# Fitting a minibinder to a charged patch with an exposed tryptophan

How do you grip a surface where an oily tryptophan ring sits on a loop, among charged side chains that are comfortable in water? That was the problem posed by our target, a pyridoxamine 5'-phosphate oxidase N-terminal domain-containing protein from Actinomycetes.

The target: MEPLTPQARELLAGPNFAIVATTNADGSLQQTVVWAKERDGEIVFSSNTSRAKTRNLERDPNVSVLVIDRENGYRYSSIRGTARVEEAGANELIDELSHDYDGRPWPEEQPWKPRSTIVVTPARIIEH

The starting minibinder, 86 residues long: SEEEEREETARELARYGDIVIDALSEYVDLSSSPQEKAEALVRIRENRTRILEIAIAGDPEADTLADQLEAEGDKMWAIYQEEKAQ

Folding the sequences together gives this model.
Amino acid sequence: MEPLTPQARELLAGPNFAIVATTNADGSLQQTVVWAKERDGEIVFSSNTSRAKTRNLERDPNVSVLVIDRENGYRYSSIRGTARVEEAGANELIDELSHDYDGRPWPEEQPWKPRSTIVVTPARIIEH
Amino acid sequence: SEEEEREETARELARYGDIVIDALSEYVDLSSSPQEKAEALVRIRENRTRILEIAIAGDPEADTLADQLEAEGDKMWAIYQEEKAQ
């Protein structure tokens, strides 16, 4: 288990996009772009409970998160770890991320798709 | 039997999906009362949860249905929000 590095923390503290890779039921990979931040040495990002990436992580918690400096594509942290899904506090997180990335509150959503927080515990980090 | 279990799961998925679509339609209907919307929401959530549990277990039909219902719900929500704003 490898803790977040100073660079990874710095990248996660800014409005840099993160690419999240998860494993589908058939073993193929899915990638999506998310807003992410650090919470107590872990990476957090928002999802909905019905989304494919959430279903994937419930089935197989192995995850990869790539955070690239938005102003220098040669600077990035590739973080491999394990994910868990949390429901409490998820609306607060998406609102925090919306303020951090877009400077505004998160809008009203479909009430049948509750928010979830994905929490990634880092295990291995490769950087440039 | 394995075939009987597969057929039962397929019937359950079809039923859950139909209930979700019908309840979504009721929720986004501008004429629905607050009580009717609350009851529809319960049905949506319960039946979506059943589908998601089967999908997480690896059933490919449930996984496809979950994606289809998410896309349909997104379309219905967008139309509903537009109609509400008028």
């Amino acid at each position: 288990m490898e803790p977040l590095t100073p660079q990874a923390r710095e990248l996660l503290a800014g409005p840099n996009f993160a690419i999240v890779a998860t494993t589908n039921a058939d073993g193929s990979l899915q990638q999506t772009v998310v807003w992410a931040k650090e919470r107590d040495g872990e990476i957090v990002f928002s999802s909905n409970t019905s989304r494919a990436k959430t279903r994937n992580l419930e089935r197989d918690p192995n995850v990869s998160v790539l955070v690239i400096d938005r102003e220098n594509g040669y600077r990035y942290s590739s973080i491999r770890g394990t994910a868990r899904v949390e429901e409490a506090g998820a609306n607060e997180l998406i609102d925090e991320l919306s303020h951090d990335y877009d400077g505004r509150p998160w809008p009203e959503e479909q009430p049948w798709k509750p928010r979830s927080t994905i929490v990634v515990t880092p295990a291995r980090i490769i950087e440039h | 039997s394995e075939e009987e279990e597969r057929e039962e799961t397929a019937r359950e998925l079809a039923r859950y999906g139909d209930i979700v679509i019908d309840a979504l339609s009721e929720y986004v209907d501008l004429s629905s009362s607050p009580q009717e919307k609350a009851e529809a929401l319960v049905r949506i959530r319960e039946n979506r949860t059943r589908i998601l549990e089967i999908a997480i277990a690896g059933d490919p039909e449930a996984d496809t249905l979950a994606d289809q219902l998410e896309a349909e719900g997104d379309k219905m929500w967008a139309i509903y929000q537009e109609e509400k704003a008028q």

Nothing was tested at the bench; every structure and outcome was computed. Each mutant was made from the best design so far, which I'll call the parent sequence. Residues are the binder's unless I assign them to the target.

## Alanine 66 to methionine

Ala66, on helix 3, rested against target Arg55. The swap was likely a wash, so the parent sequence stayed. Methionine also reached target Ser50, but Leu52 lost that contact, perhaps an even trade.

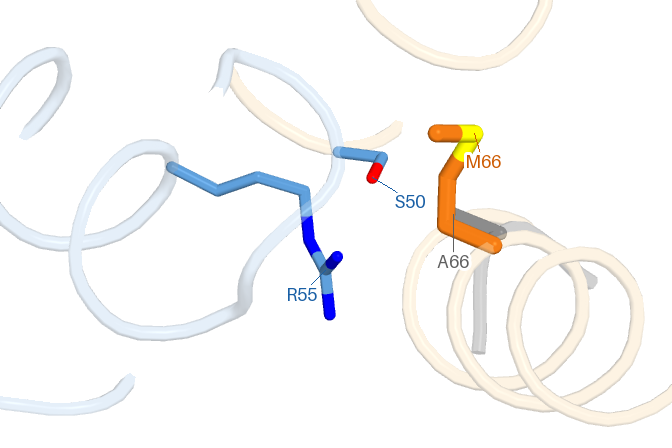
Alanine 66 to methionine beside target Ser50 and Arg55, with the old side chain gray, the new one orange and target residues blue. Only one of the repeated predictions is pictured each time, with dashes for its possible hydrogen bonds; the description keeps to bonds found in a majority of the models.

## Isoleucine 56 to serine, aspartate 67 to valine, aspartate 74 to proline

Ile56, on helix 2, met target Arg55, Glu58 and Arg59. On helix 3, Asp67 paired with target Arg55, and Asp74 with target Gln110 and Lys113. From what the model said, these swaps likely diminished binding greatly. No reliable complex emerged. Lost salt bridges, a smaller side chain or a helix-breaking proline could each have contributed.

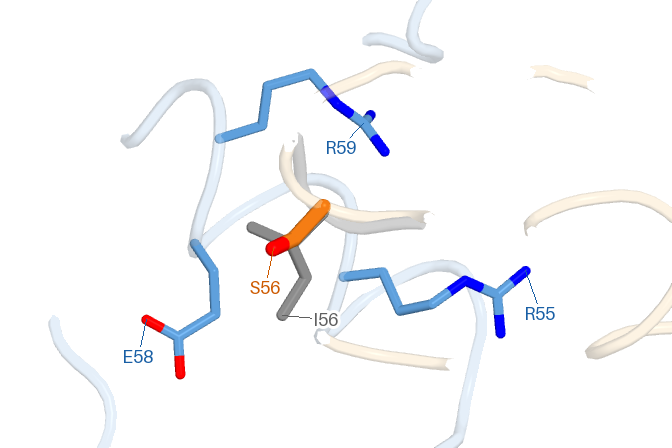
Isoleucine 56 to serine, overlaid on the parent's pose, with target Arg55, Glu58 and Arg59.

## Isoleucine 44 to leucine, isoleucine 56 to arginine

Ile44, on helix 2, touched target Trp112, while Ile56 lay against the target's helix. With both swaps in place, the binder appeared, in the model, to fall far behind the parent sequence. Its placement was uncertain. I suspect arginine was crowded or repelled by the target's arginines, though neither swap was tried alone.

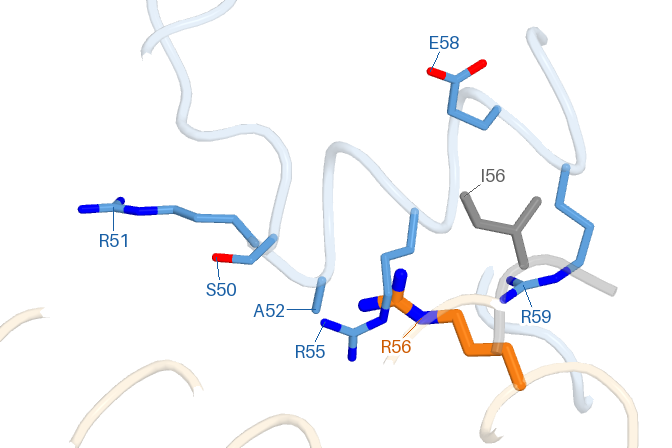
Isoleucine 56 to arginine, overlaid on the parent's pose, with target Arg51, Arg55, Glu58 and Arg59.

## Isoleucine 44 to valine, leucine 52 to serine, aspartate 67 to glutamate

The original residues contacted target Trp112, Ser50 and Arg55, respectively. This mutant was likely a setback. Val44 and Glu67 kept their partners, but Ser52 only grazed target Thr49 and Arg55, and Ala66 lost its contact. Thinner packing may have been the cost.

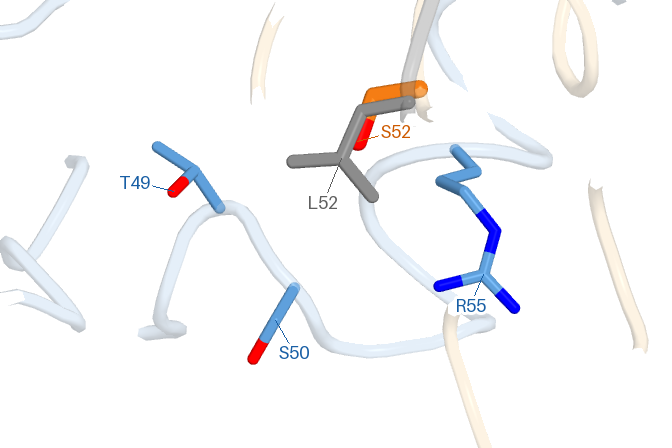
Leucine 52 to serine, with target Thr49, Ser50 and Arg55.

## Isoleucine 56 to leucine, aspartate 63 to glutamate, tryptophan 77 to phenylalanine

Ile56 and Asp63 both engaged target Arg55, while Trp77, on helix 3, lay along the target's loop from Glu108 to Trp112. The model suggested sharply diminished binding. It gave no trustworthy arrangement, so contacts couldn't tell us which of these conservative swaps mattered.

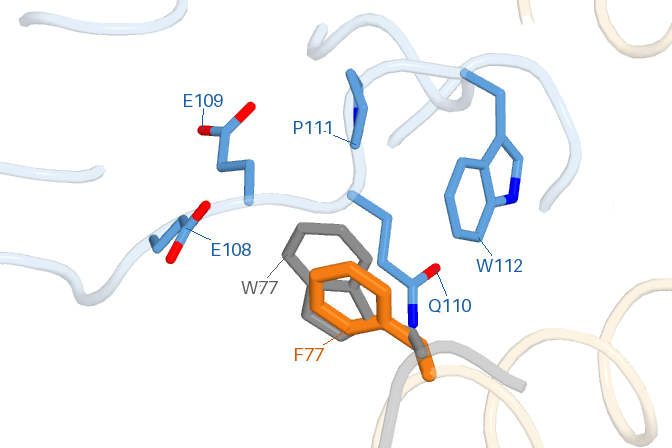
Tryptophan 77 to phenylalanine, with target Glu108 through Trp112.

## Leucine 24 to phenylalanine

Leu24, on helix 1, leaned on target Trp112. With phenylalanine in place, predicted binding roughly matched the parent sequence, still our starting design. Phe24 kept the contact and Val28 joined it, but Arg45 left that ring and Arg48 lost its hydrogen bond to target Ser50. Gains and losses plausibly cancelled.

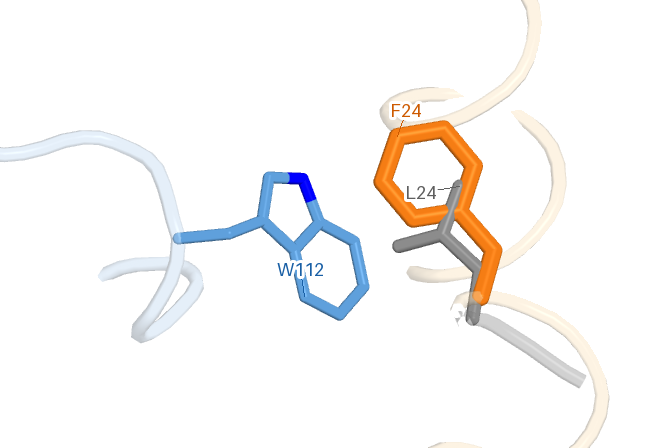
Leucine 24 to phenylalanine, with target Trp112.

## Glutamate 70 to aspartate

Glu70, on helix 3, formed salt bridges with target Arg51 and Lys113. Shortening it was likely an improvement, and this mutant became the parent sequence. Aspartate kept both bridges and added a hydrogen bond to target Ser50, suggesting that the same charge fitted better on a shorter stalk.

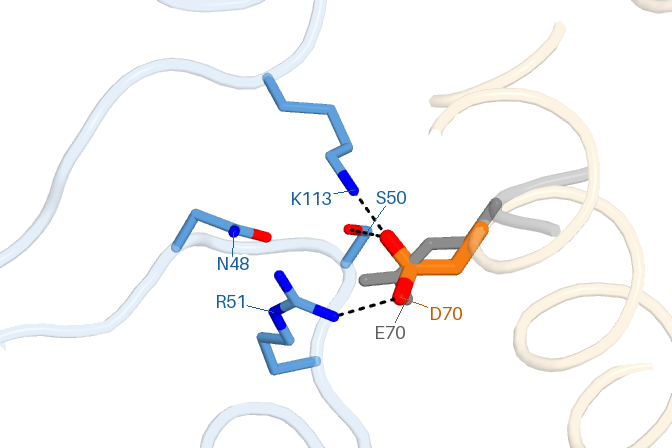
Glutamate 70 to aspartate, with target Asn48, Ser50, Arg51 and Lys113.

## Leucine 52 to arginine

Leu52, on helix 2, now touched target Thr49 and Ser50. According to the model, arginine likely had little effect on binding, and it wasn't kept. It did gain a salt bridge to target Glu58 and a hydrogen bond to the backbone of target Thr49. Perhaps these only repaid the cost of shedding water.

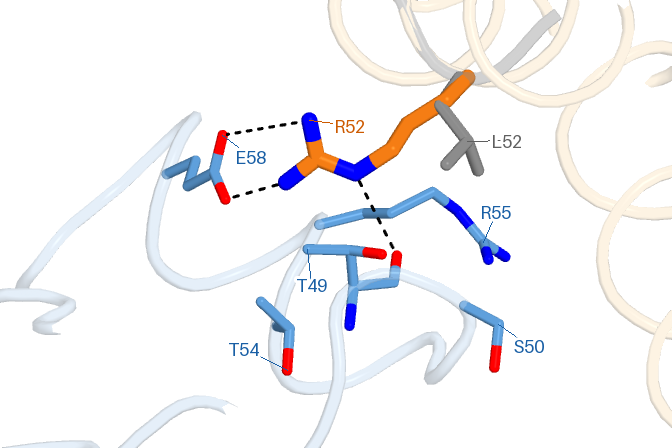
Leucine 52 to arginine, with target Thr49, Ser50, Arg55 and Glu58.

## Alanine 66 to glutamate

Ala66 still sat against target Arg55. With glutamate there, the modelled binder appeared to underperform the parent sequence. The acid touched that arginine without forming a salt bridge, while Arg48 lost a hydrogen bond to the target's backbone and Leu52 left target Ser50. An unpaired charge probably suited this spot poorly.

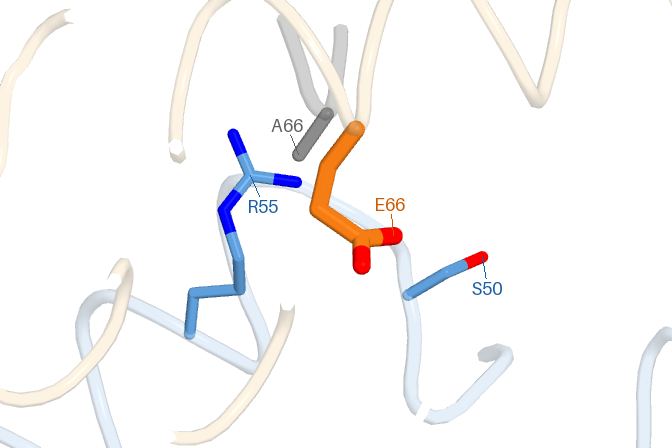
Alanine 66 to glutamate, with target Ser50 and Arg55.

## Leucine 41 to methionine, glutamine 81 to histidine

Leu41, on helix 2, nestled against target Pro111 and Trp112; Gln81, on helix 3, just brushed target Glu108. The pair was likely a step backward. Both replacements kept the same partners, so the contacts didn't explain it.

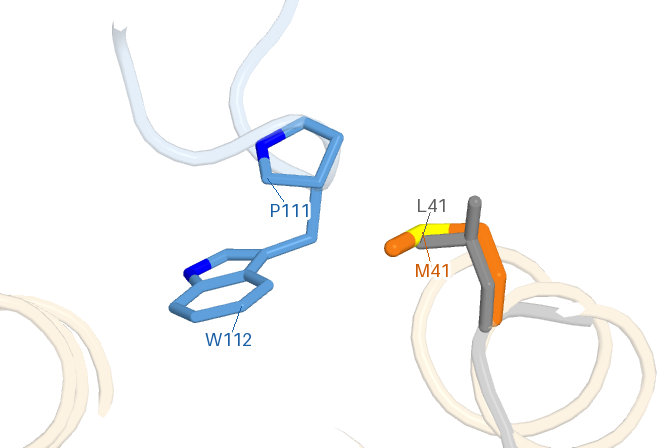
Leucine 41 to methionine, with target Pro111 and Trp112.

## Glycine 73 to aspartate, glutamine 81 to alanine

Gly73, on helix 3, scarcely reached target Gln110 and Trp112, and Gln81 skimmed target Glu108. By the model's account, these swaps likely weakened binding. Yet Asp73 hydrogen-bonded to both of glycine's neighbors and paired with target Lys113. Ala81 had no lasting contact, and Arg48 lost its bond to the target's backbone. Burying a charge may have been costly, but I can't separate the swaps.

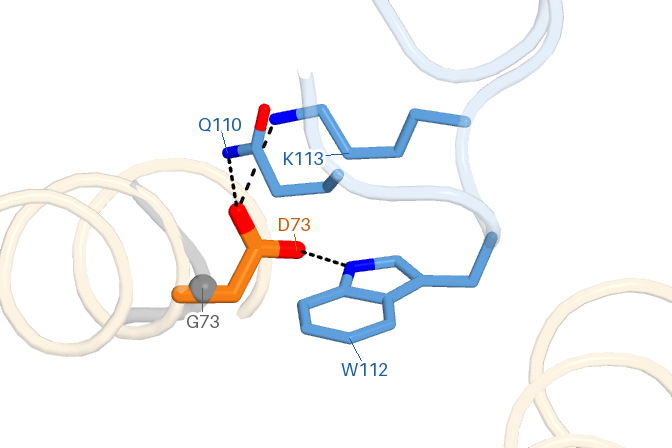
Glycine 73 to aspartate, with target Gln110, Trp112 and Lys113.

## Lysine 37 to arginine, leucine 52 to arginine, aspartate 70 to glutamate

Lys37, on helix 2, had no regular target partner. Leu52 touched target Thr49 and Ser50, and Asp70 held target Ser50, Arg51 and Lys113. With these swaps, the binder was predicted to trail the parent sequence. Arg37 stayed unengaged and Arg52 reached target Glu58. Glu70 traded target Ser50 and Arg51 for target Asn48, plausibly a poor exchange.

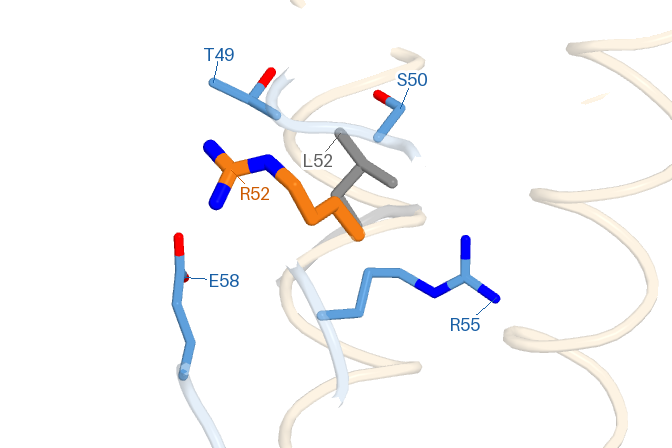
Leucine 52 to arginine, with target Thr49, Ser50, Arg55 and Glu58.

## Leucine 52 to arginine, alanine 66 to methionine, glycine 73 to serine

Leu52 lay against target Thr49 and Ser50, Ala66 met target Arg55, and Gly73 hovered near the target's loop. This combination was likely an improvement, and became the parent sequence. Arg52 paired with target Glu58, Met66 covered target Ser50 and Arg55, and Ser73 hydrogen-bonded to target Gln110 and Trp112, although Asp70 lost its bridge to target Arg51.

The first two swaps had each looked neutral alone. That might point to serine, which added bonds without charge, but the three could also have cooperated.

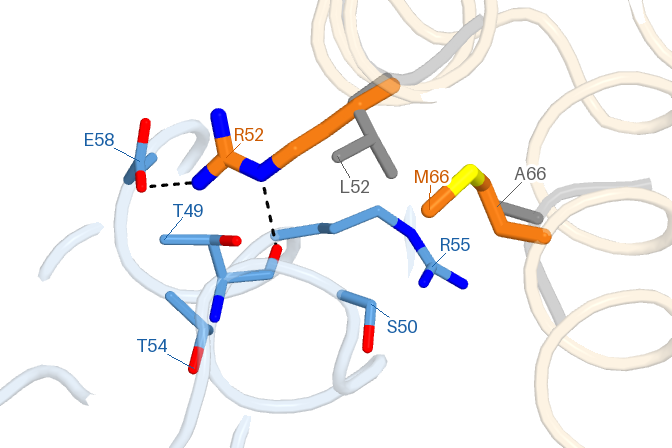
Leucine 52 to arginine and alanine 66 to methionine, with target Thr49, Ser50, Arg55 and Glu58.

## Arginine 48 to alanine, aspartate 70 to glutamate

Arg48, on helix 2, lay against target Trp112 and hydrogen-bonded to its backbone. Both old residues bonded to target Ser50, and Asp70 also held target Lys113. From what the model said, binding likely dropped steeply. No dependable pose remained. Alanine may have left a gap, compounded by the longer acid.

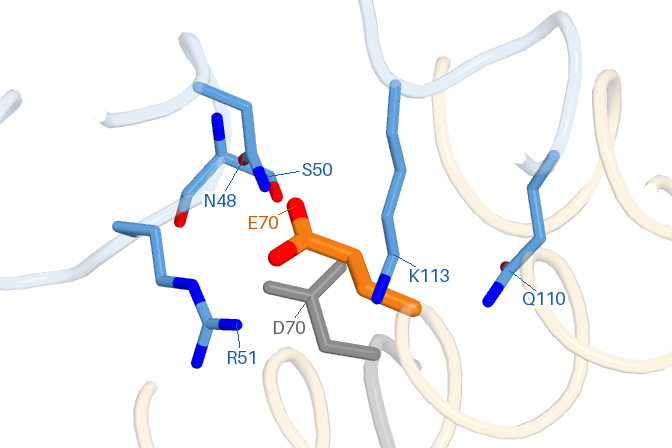
Aspartate 70 to glutamate, overlaid on the parent's pose, with target Ser50, Arg51 and Lys113.

## Valine 42 to alanine, arginine 48 to leucine

Val42, on helix 2, made no sustained target contact, while Arg48 engaged target Ser50 and Trp112. With these swaps, the modelled binder appeared to outbind the parent sequence, and replaced it. Ala42 stayed off the interface, and Leu48 touched target Trp112 without arginine's hydrogen bonds. Arg52 and Asp70 each lost a hydrogen bond too, while Ser73 gained one to target Lys113. Nonpolar bulk beside the ring may have helped, though leucine was never tried alone.

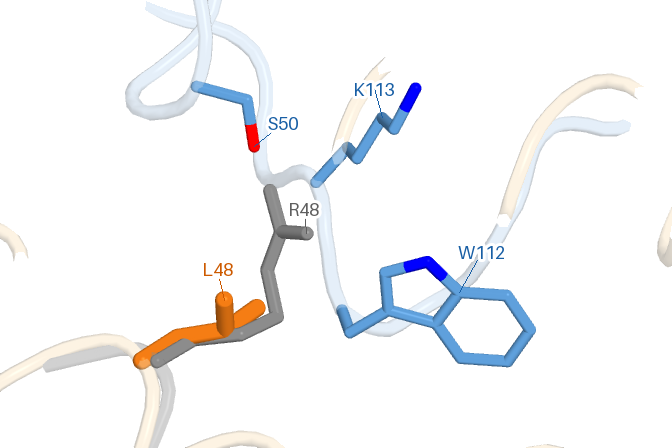
Arginine 48 to leucine, with target Ser50, Trp112 and Lys113.

## Glutamate 5 to arginine, methionine 66 to alanine, aspartate 70 to glutamate

Glu5, on helix 1, was outside the interface. Met66 covered target Ser50 and Arg55, and Asp70 met target Ser50 and Lys113. This mutant was likely a setback. Arg5 found no partner, and Ala66 no longer reached target Ser50. Glu70 bridged to target Arg51, but Ser73 lost its bond to target Lys113. Looser packing and the longer acid may both have hurt.

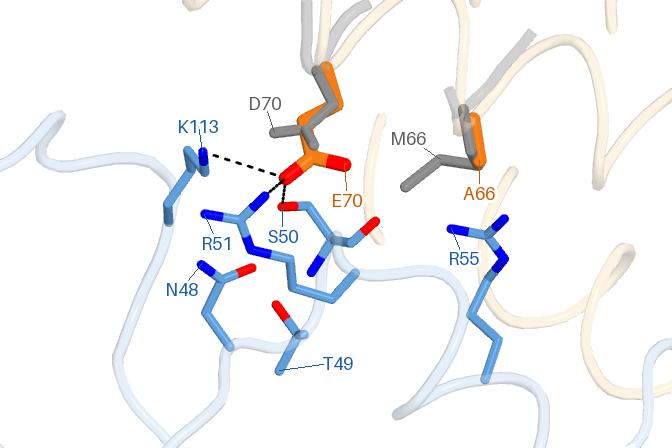
Aspartate 70 to glutamate and methionine 66 to alanine, with target Ser50, Arg51, Arg55 and Lys113.

## What this target wants

The best design carried Ala42, Leu48, Arg52, Met66, Asp70 and Ser73. It was predicted to bind far better than the start, with a confidently modelled interface.

Its sequence: SEEEEREETARELARYGDIVIDALSEYVDLSSSPQEKAEALARIRENLTRIREIAIAGDPEADTLMDQLDAESDKMWAIYQEEKAQ

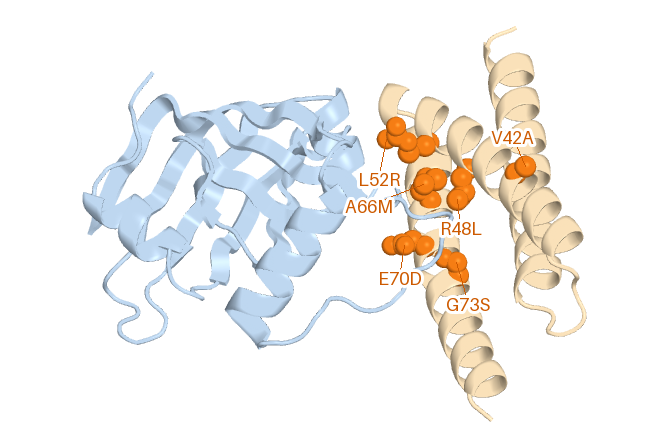
The final complex, with the target pale blue, the binder pale orange and changed side chains as orange spheres.

So what should you take home? The predictions favored a hydrophobic cradle for target Pro111 and Trp112, built from Leu24, Tyr27, Leu41, Ile44, Leu48 and Trp77. Around its rim, Arg45 bonded to the target's backbone, while small, neutral Ser73 and the short acids Asp70 and Asp74 held target Lys113.

Along the target's helix, they favored Asp63 and Asp67 pairing with target Arg55, nonpolar Ile56 and Met66 alongside, and, in combination, Arg52 facing target Glu58.

They disfavored glutamate at 66 or 70, and mutants carrying aspartate at 73, small residues at 48 or 52, proline at 74, or replacements for Ile56 or Trp77, although those swaps always came with others. Overall, the predictions rewarded side chains of suitable size and polarity more reliably than extra salt bridges.